The target is a winged helix-turn-helix domain-containing protein from a Verrucomicrobiota bacterium, or possibly one domain of it. Its site spans helices, strands and loops, and mixes arginines with aromatic and aliphatic side chains.

Target sequence: MPRIDFASRRANRSLATSALLNLLRRGAPRFFSLAEVVGRWVWIQFECEPALETRRQLAQLGFHWNQTRRAWQHPCGVYRDAGVAFDPRRKFGSYFAADMMLP

Starting design, an 88-residue minibinder: MIERLRELSREEIQDLFDYLQLEAYEEAVRKGNTVPLEIVLSGSSAFNEGGEDASAILEEVFEAAAGDPDAERLFYKIAEAFLEARAQ

The binder meets the site with its second and third helices and a little of its fifth. Every structure here is modelled, and every verdict on binding comes from a computed rating of the interface rather than a measurement. Substitutions always refer to the binder, and each mutant is built on and compared with the running best, initially the starting design.

## Mutant 1

How does Y25F + T34D fare?

It scores far below the starting design. Y25, in helix 2, rests against target L52 and R55, while T34, in helix 3, has no lasting contact. The mutant cannot be placed reliably, and the cause could be the lost hydroxyl, the added charge or both.

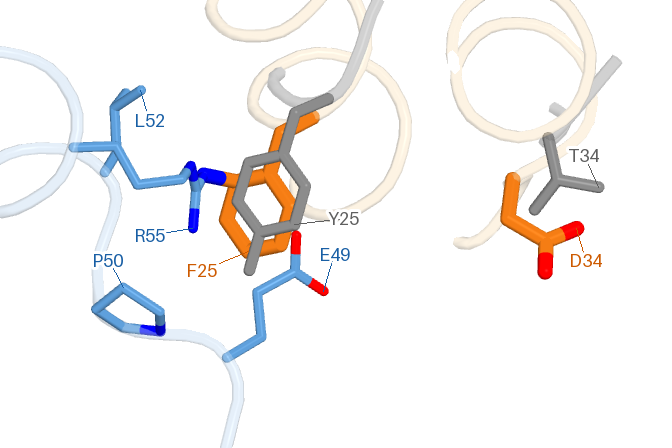
Y25F + T34D with target E49, P50, L52 and R55, showing old side chains in gray, new ones in orange and target residues in blue. Only one of the repeated predictions is pictured each time, with dashes for its possible hydrogen bonds; the text goes by what most predictions agree on, which may be fewer bonds.

## Mutant 2

What does E12D do in helix 2?

It outperforms the running best in silico and is kept. E12 only grazes target R10, whereas D12 forms a salt bridge with it. The shorter acid probably positions its charge better, outweighing a lost hydrogen bond between binder S45 and target T68.

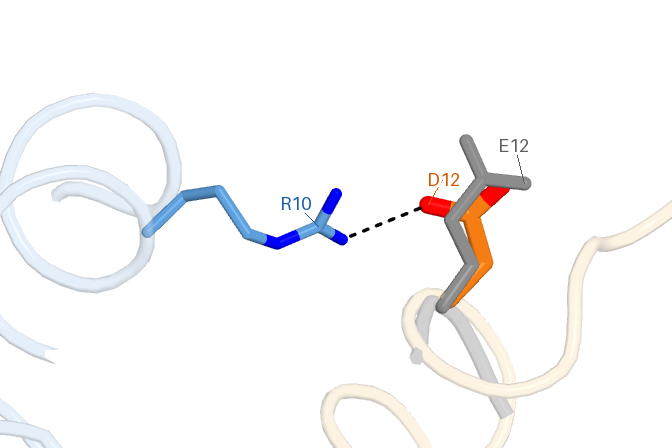
E12D with target R10.

## Mutant 3

What happens with E26L?

The mutant falls far below the running best in score. E26, in helix 2, touches target L52 and pairs with R56. Leucine yields no dependable pose, perhaps because a nonpolar group suits this arginine-flanked spot poorly.

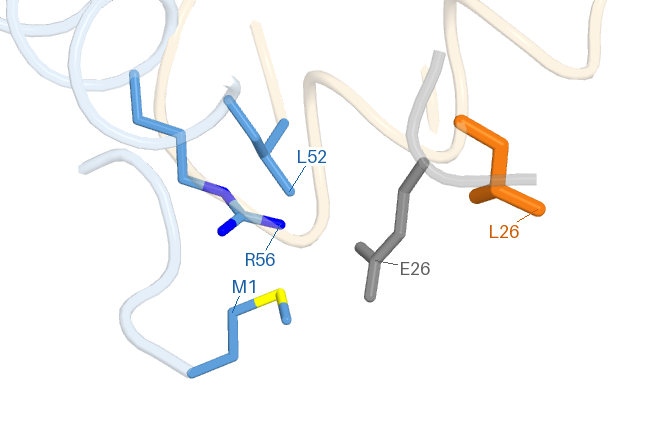
E26L, overlaid on the earlier design's pose, with target M1, L52 and R56.

## Mutant 4

How does L22V compare?

It underperforms badly in silico. L22, in helix 2, nestles among target I4, R55 and R56, and with valine the binding pose becomes uncertain. Valine may be too short to fill that space, and it favors helices less.

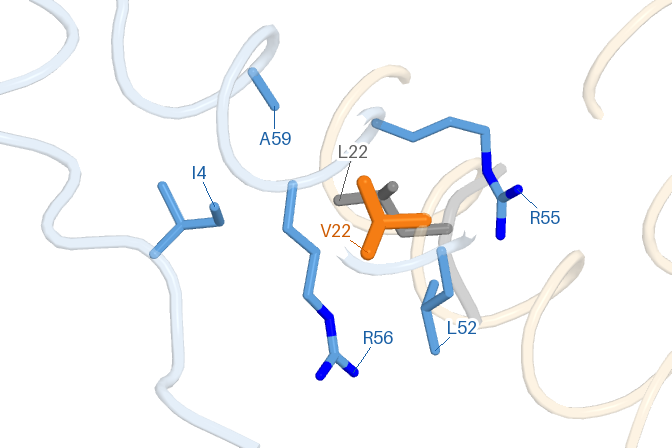
L22V with target I4, L52, R55, R56 and A59.

## Mutant 5

What follows from N48E + E49D in helix 3?

The pair scores far below the running best. E48 keeps asparagine's backbone link to target V84, but hydrogen-bonds to N66 instead of the W65 backbone. D49 gives up glutamate's hydrogen bonds to target T68 and the A85 backbone. Either change could be responsible.

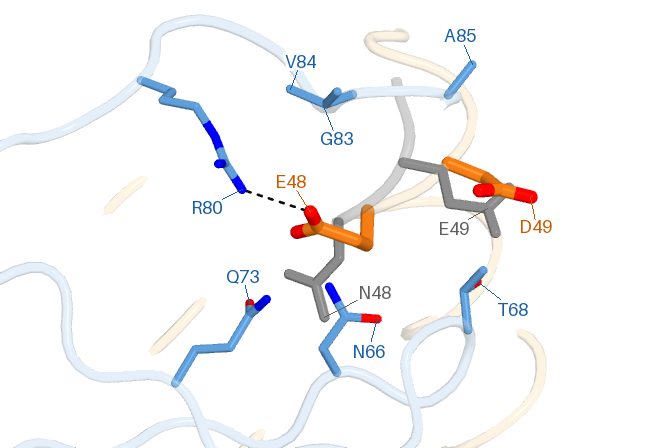
N48E + E49D with target N66, T68, V84, A85 and neighbors.

## Mutant 6

How does N48Q fare?

Scoring above the running best, it is carried forward alongside E12D. The longer, still neutral amide keeps the contact with target N66 and the backbone link to V84, but loses the hydrogen bond to W65. These contacts do not explain the gain.

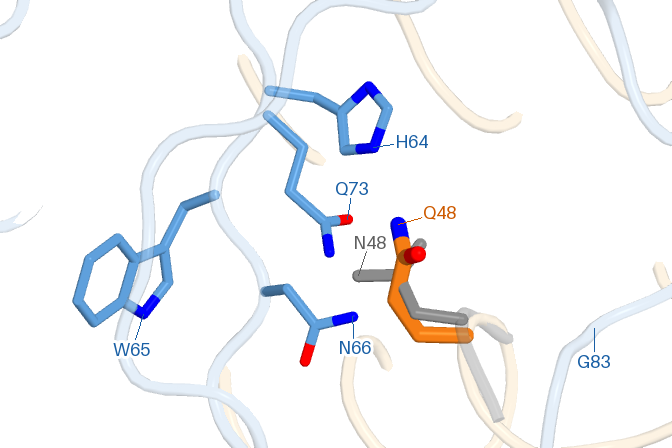
N48Q with target H64, W65, N66, Q73 and G83.

## Mutant 7

What is the effect of Q14S in helix 2?

It underperforms in silico by a wide margin. Q14 lies against target H64, whereas the small serine merely brushes R13. Binder R10 also leaves target D81 and A82, and binder E11 loses its salt bridge to target R13. Glutamine's reach seems to steady this end of the interface.

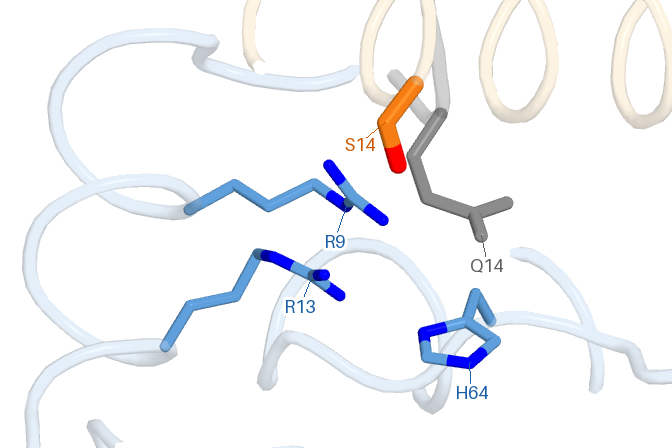
Q14S with target R9, R13 and H64.

## Mutant 8

Where does E26D land?

It scores about level with the running best and is not kept. D26 still touches target L52 but loses the salt bridges E26 makes here with R3 and R56. Those bridges therefore look dispensable, and leucine's earlier result may reflect a need for polarity or negative charge in general.

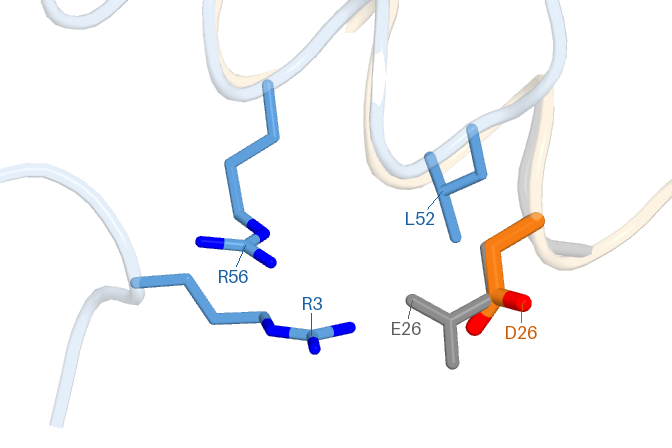
E26D with target R3, L52 and R56.

## Mutant 9

What does Y19G do?

This mutant scores far below the running best. In helix 2, the Y19 ring leans on target P2 and F6, while glycine scarcely reaches F6. The lost packing and glycine's tendency to loosen helices are both plausible causes.

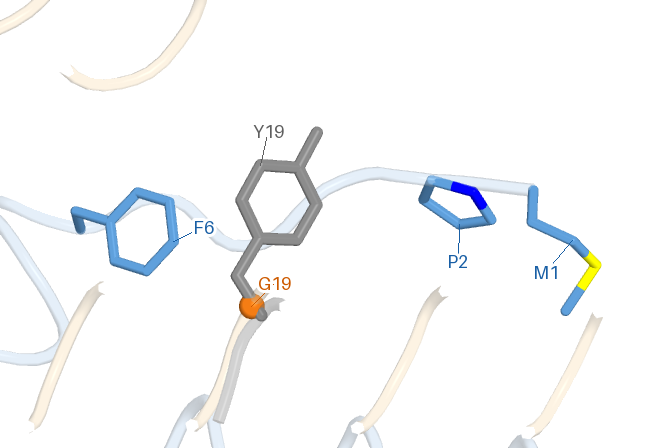
Y19G with target M1, P2 and F6.

## Mutant 10

How does L22W compare?

In silico, it underperforms severely. Leucine's fit against target I4, R55 and R56 gives way to an uncertain pose. Taken with the valine result, this suggests a space selective for size and shape, with tryptophan too bulky.

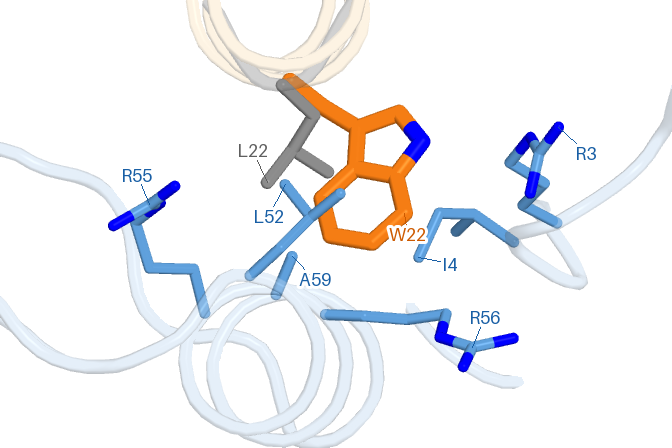
L22W with target I4, L52, R55, R56 and neighbors.

## Mutant 11

What happens with Y25F + F82Y?

Together they score far below the running best. F25 keeps target L52 and R55 and adds target E49, while Y82, in helix 5, still meets F6. Elsewhere, binder R10 leaves target A82, and D18 and Q48 lose hydrogen bonds to the backbone of target W65 and V84, respectively. The binder may have shifted, but neither substitution can be singled out.

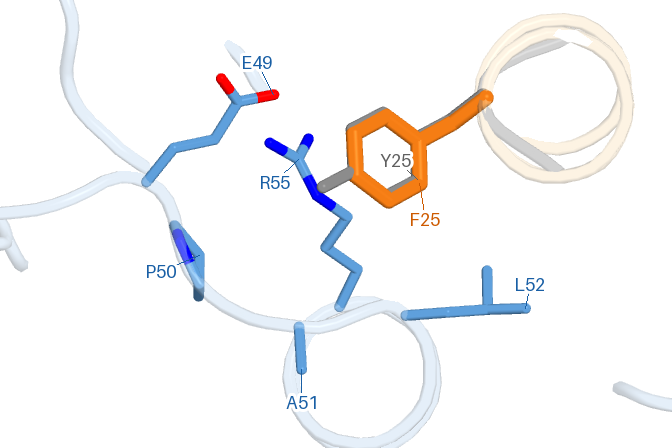
Y25F with target E49, P50, A51, L52 and R55.

## Mutant 12

How does Y25P fare?

Its score drops far below that of the running best. The ring lying against target L52 and R55 is gone, and no reliable pose emerges. Proline lacks a backbone hydrogen-bond donor, so it probably distorts helix 2 as well.

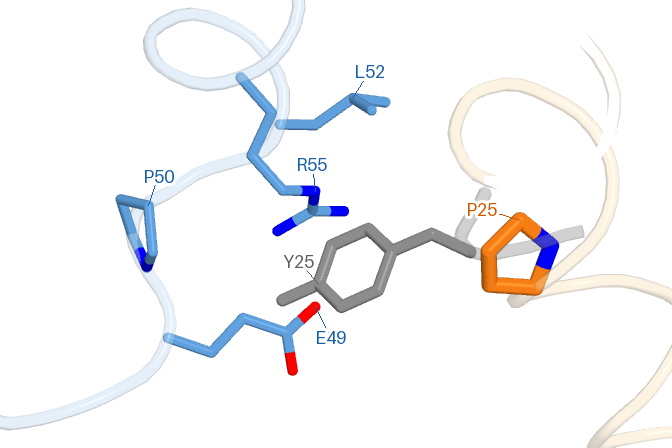
Y25P with target E49, P50, L52 and R55.

## Mutant 13

What comes of Y19F + E49K?

The mutant underperforms the running best in silico. F19 stays on target F6, trading P2 for I4 and R9. K49 loses glutamate's hydrogen bond to target T68 and salt bridge to R69. Repulsion from R69 is plausible, though the substitutions are not tested separately.

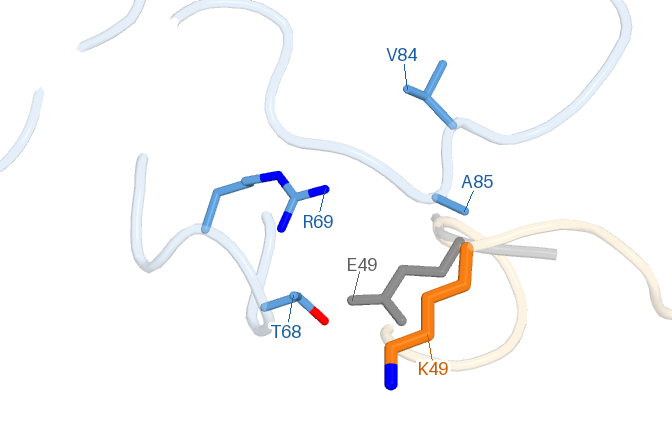
E49K with target T68, R69, V84 and A85.

## Mutant 14

Where does Y25F + S44M land?

It scores above the running best, and both substitutions are kept. F25 preserves the contacts with target L52 and R55. In helix 3, S44 hardly reaches target W65, but the longer, nonpolar methionine settles against it. Binder Q21 gains a hydrogen bond to target R55, and Q48 to the Q67 backbone.

The new packing may help, but credit belongs to the pair. Evidently F25 can be tolerated, which casts suspicion on its earlier partners, T34D and F82Y.

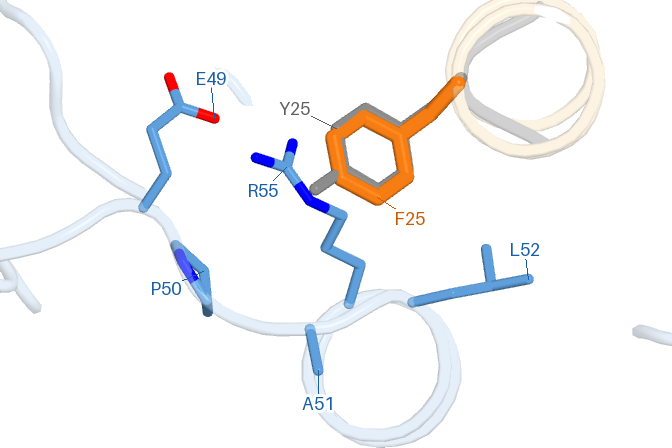
Y25F with target E49, P50, A51, L52 and R55.

## Mutant 15

What does R86L do in helix 5?

It scores on a par with the running best and is set aside. Neither side chain holds a target contact. Binder D15 trades target F6 for a salt bridge to R13, and Y19 picks up I4 and R9, with no evident net effect.

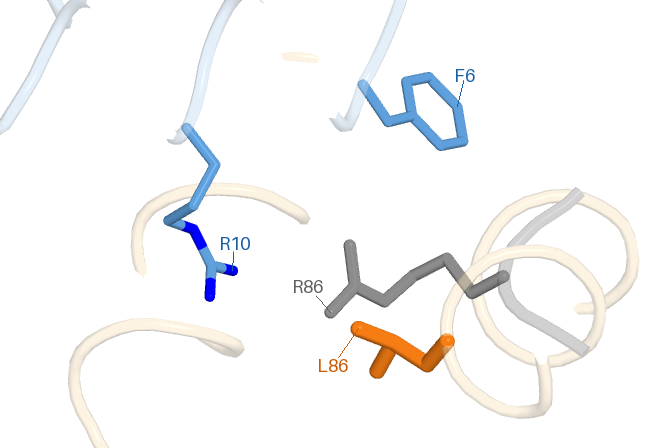
R86L with target F6 and R10.

## Mutant 16

How does F25M compare?

Methionine scores below phenylalanine. It keeps target L52 but loses R55, suggesting that a flat ring lies better along the arginine. Binder D15 also leaves target F6, and new contacts from binder Y19 and A85 do not make up the difference.

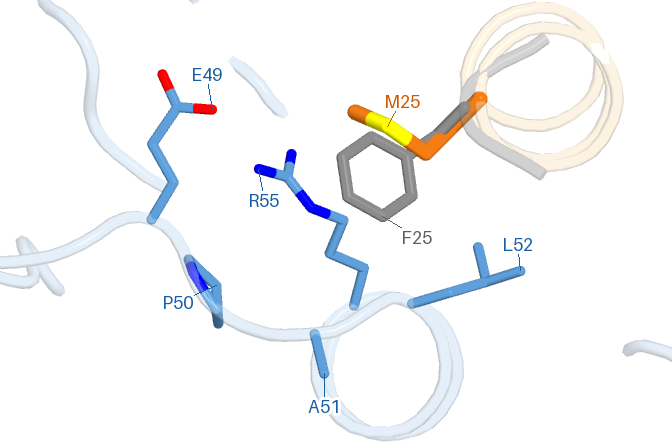
F25M with target E49, P50, A51, L52 and R55.

## Mutant 17

What follows from A46R + E60R?

The pair roughly ties the running best in silico and is not kept. These positions, in helices 3 and 4, hold no target contact before or after, which probably makes the added positive charge tolerable. Binder Y19 gains target P2, while binder E49 loses its packing against T68.

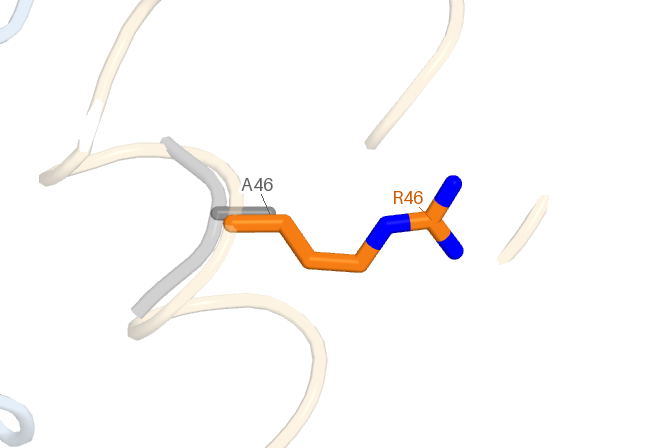
A46R, with no target residue near enough to draw.

## Mutant 18

What is the effect of E63R in helix 4?

The score is essentially unchanged, so the running best stands. Neither glutamate nor arginine engages the target here, which likely explains why reversing the charge matters so little.

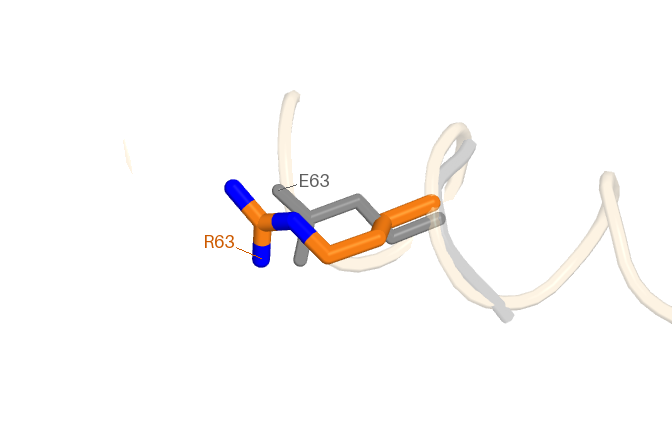
E63R, with no target residue near enough to draw.

## What the target wants

The overall best is mutant 14, carrying E12D + Y25F + S44M + N48Q. It scores far above the starting design, and its interface is predicted with confidence.

Final sequence: MIERLRELSREDIQDLFDYLQLEAFEEAVRKGNTVPLEIVLSGMSAFQEGGEDASAILEEVFEAAAGDPDAERLFYKIAEAFLEARAQ

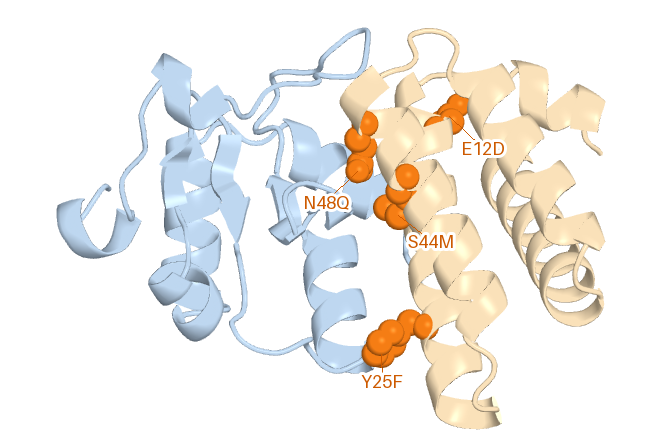
The final complex, with the target pale blue, the binder pale orange and the side chains that differ from the start as orange spheres.

Along binder helix 2, the predictions favor leucine at 22 against target I4, R55 and R56, an aromatic ring at 25 against L52 and R55, and a ring at 19 against F6. Glutamine at 14 suits target H64, aspartate at 12 pairs with target R10, and either acid serves at 26. Binder E11, D15 and D18 also pair with target arginines, although they are never varied.

In helix 3, the favored design has methionine at 44 against target W65, glutamine at 48 beside N66, and glutamate at 49 facing T68 and R69. The evidence at 44 and 49 comes only from paired substitutions.

The predictions argue against trimming 14 or 19 to a tiny residue, valine or tryptophan at 22, proline or methionine at 25, and leucine at 26. T34D, F82Y, N48E, E49D and E49K are suspect, but none is isolated. The substitutions tried at 46, 60, 63 and 86, which lack steady target contacts, offer no predicted gain.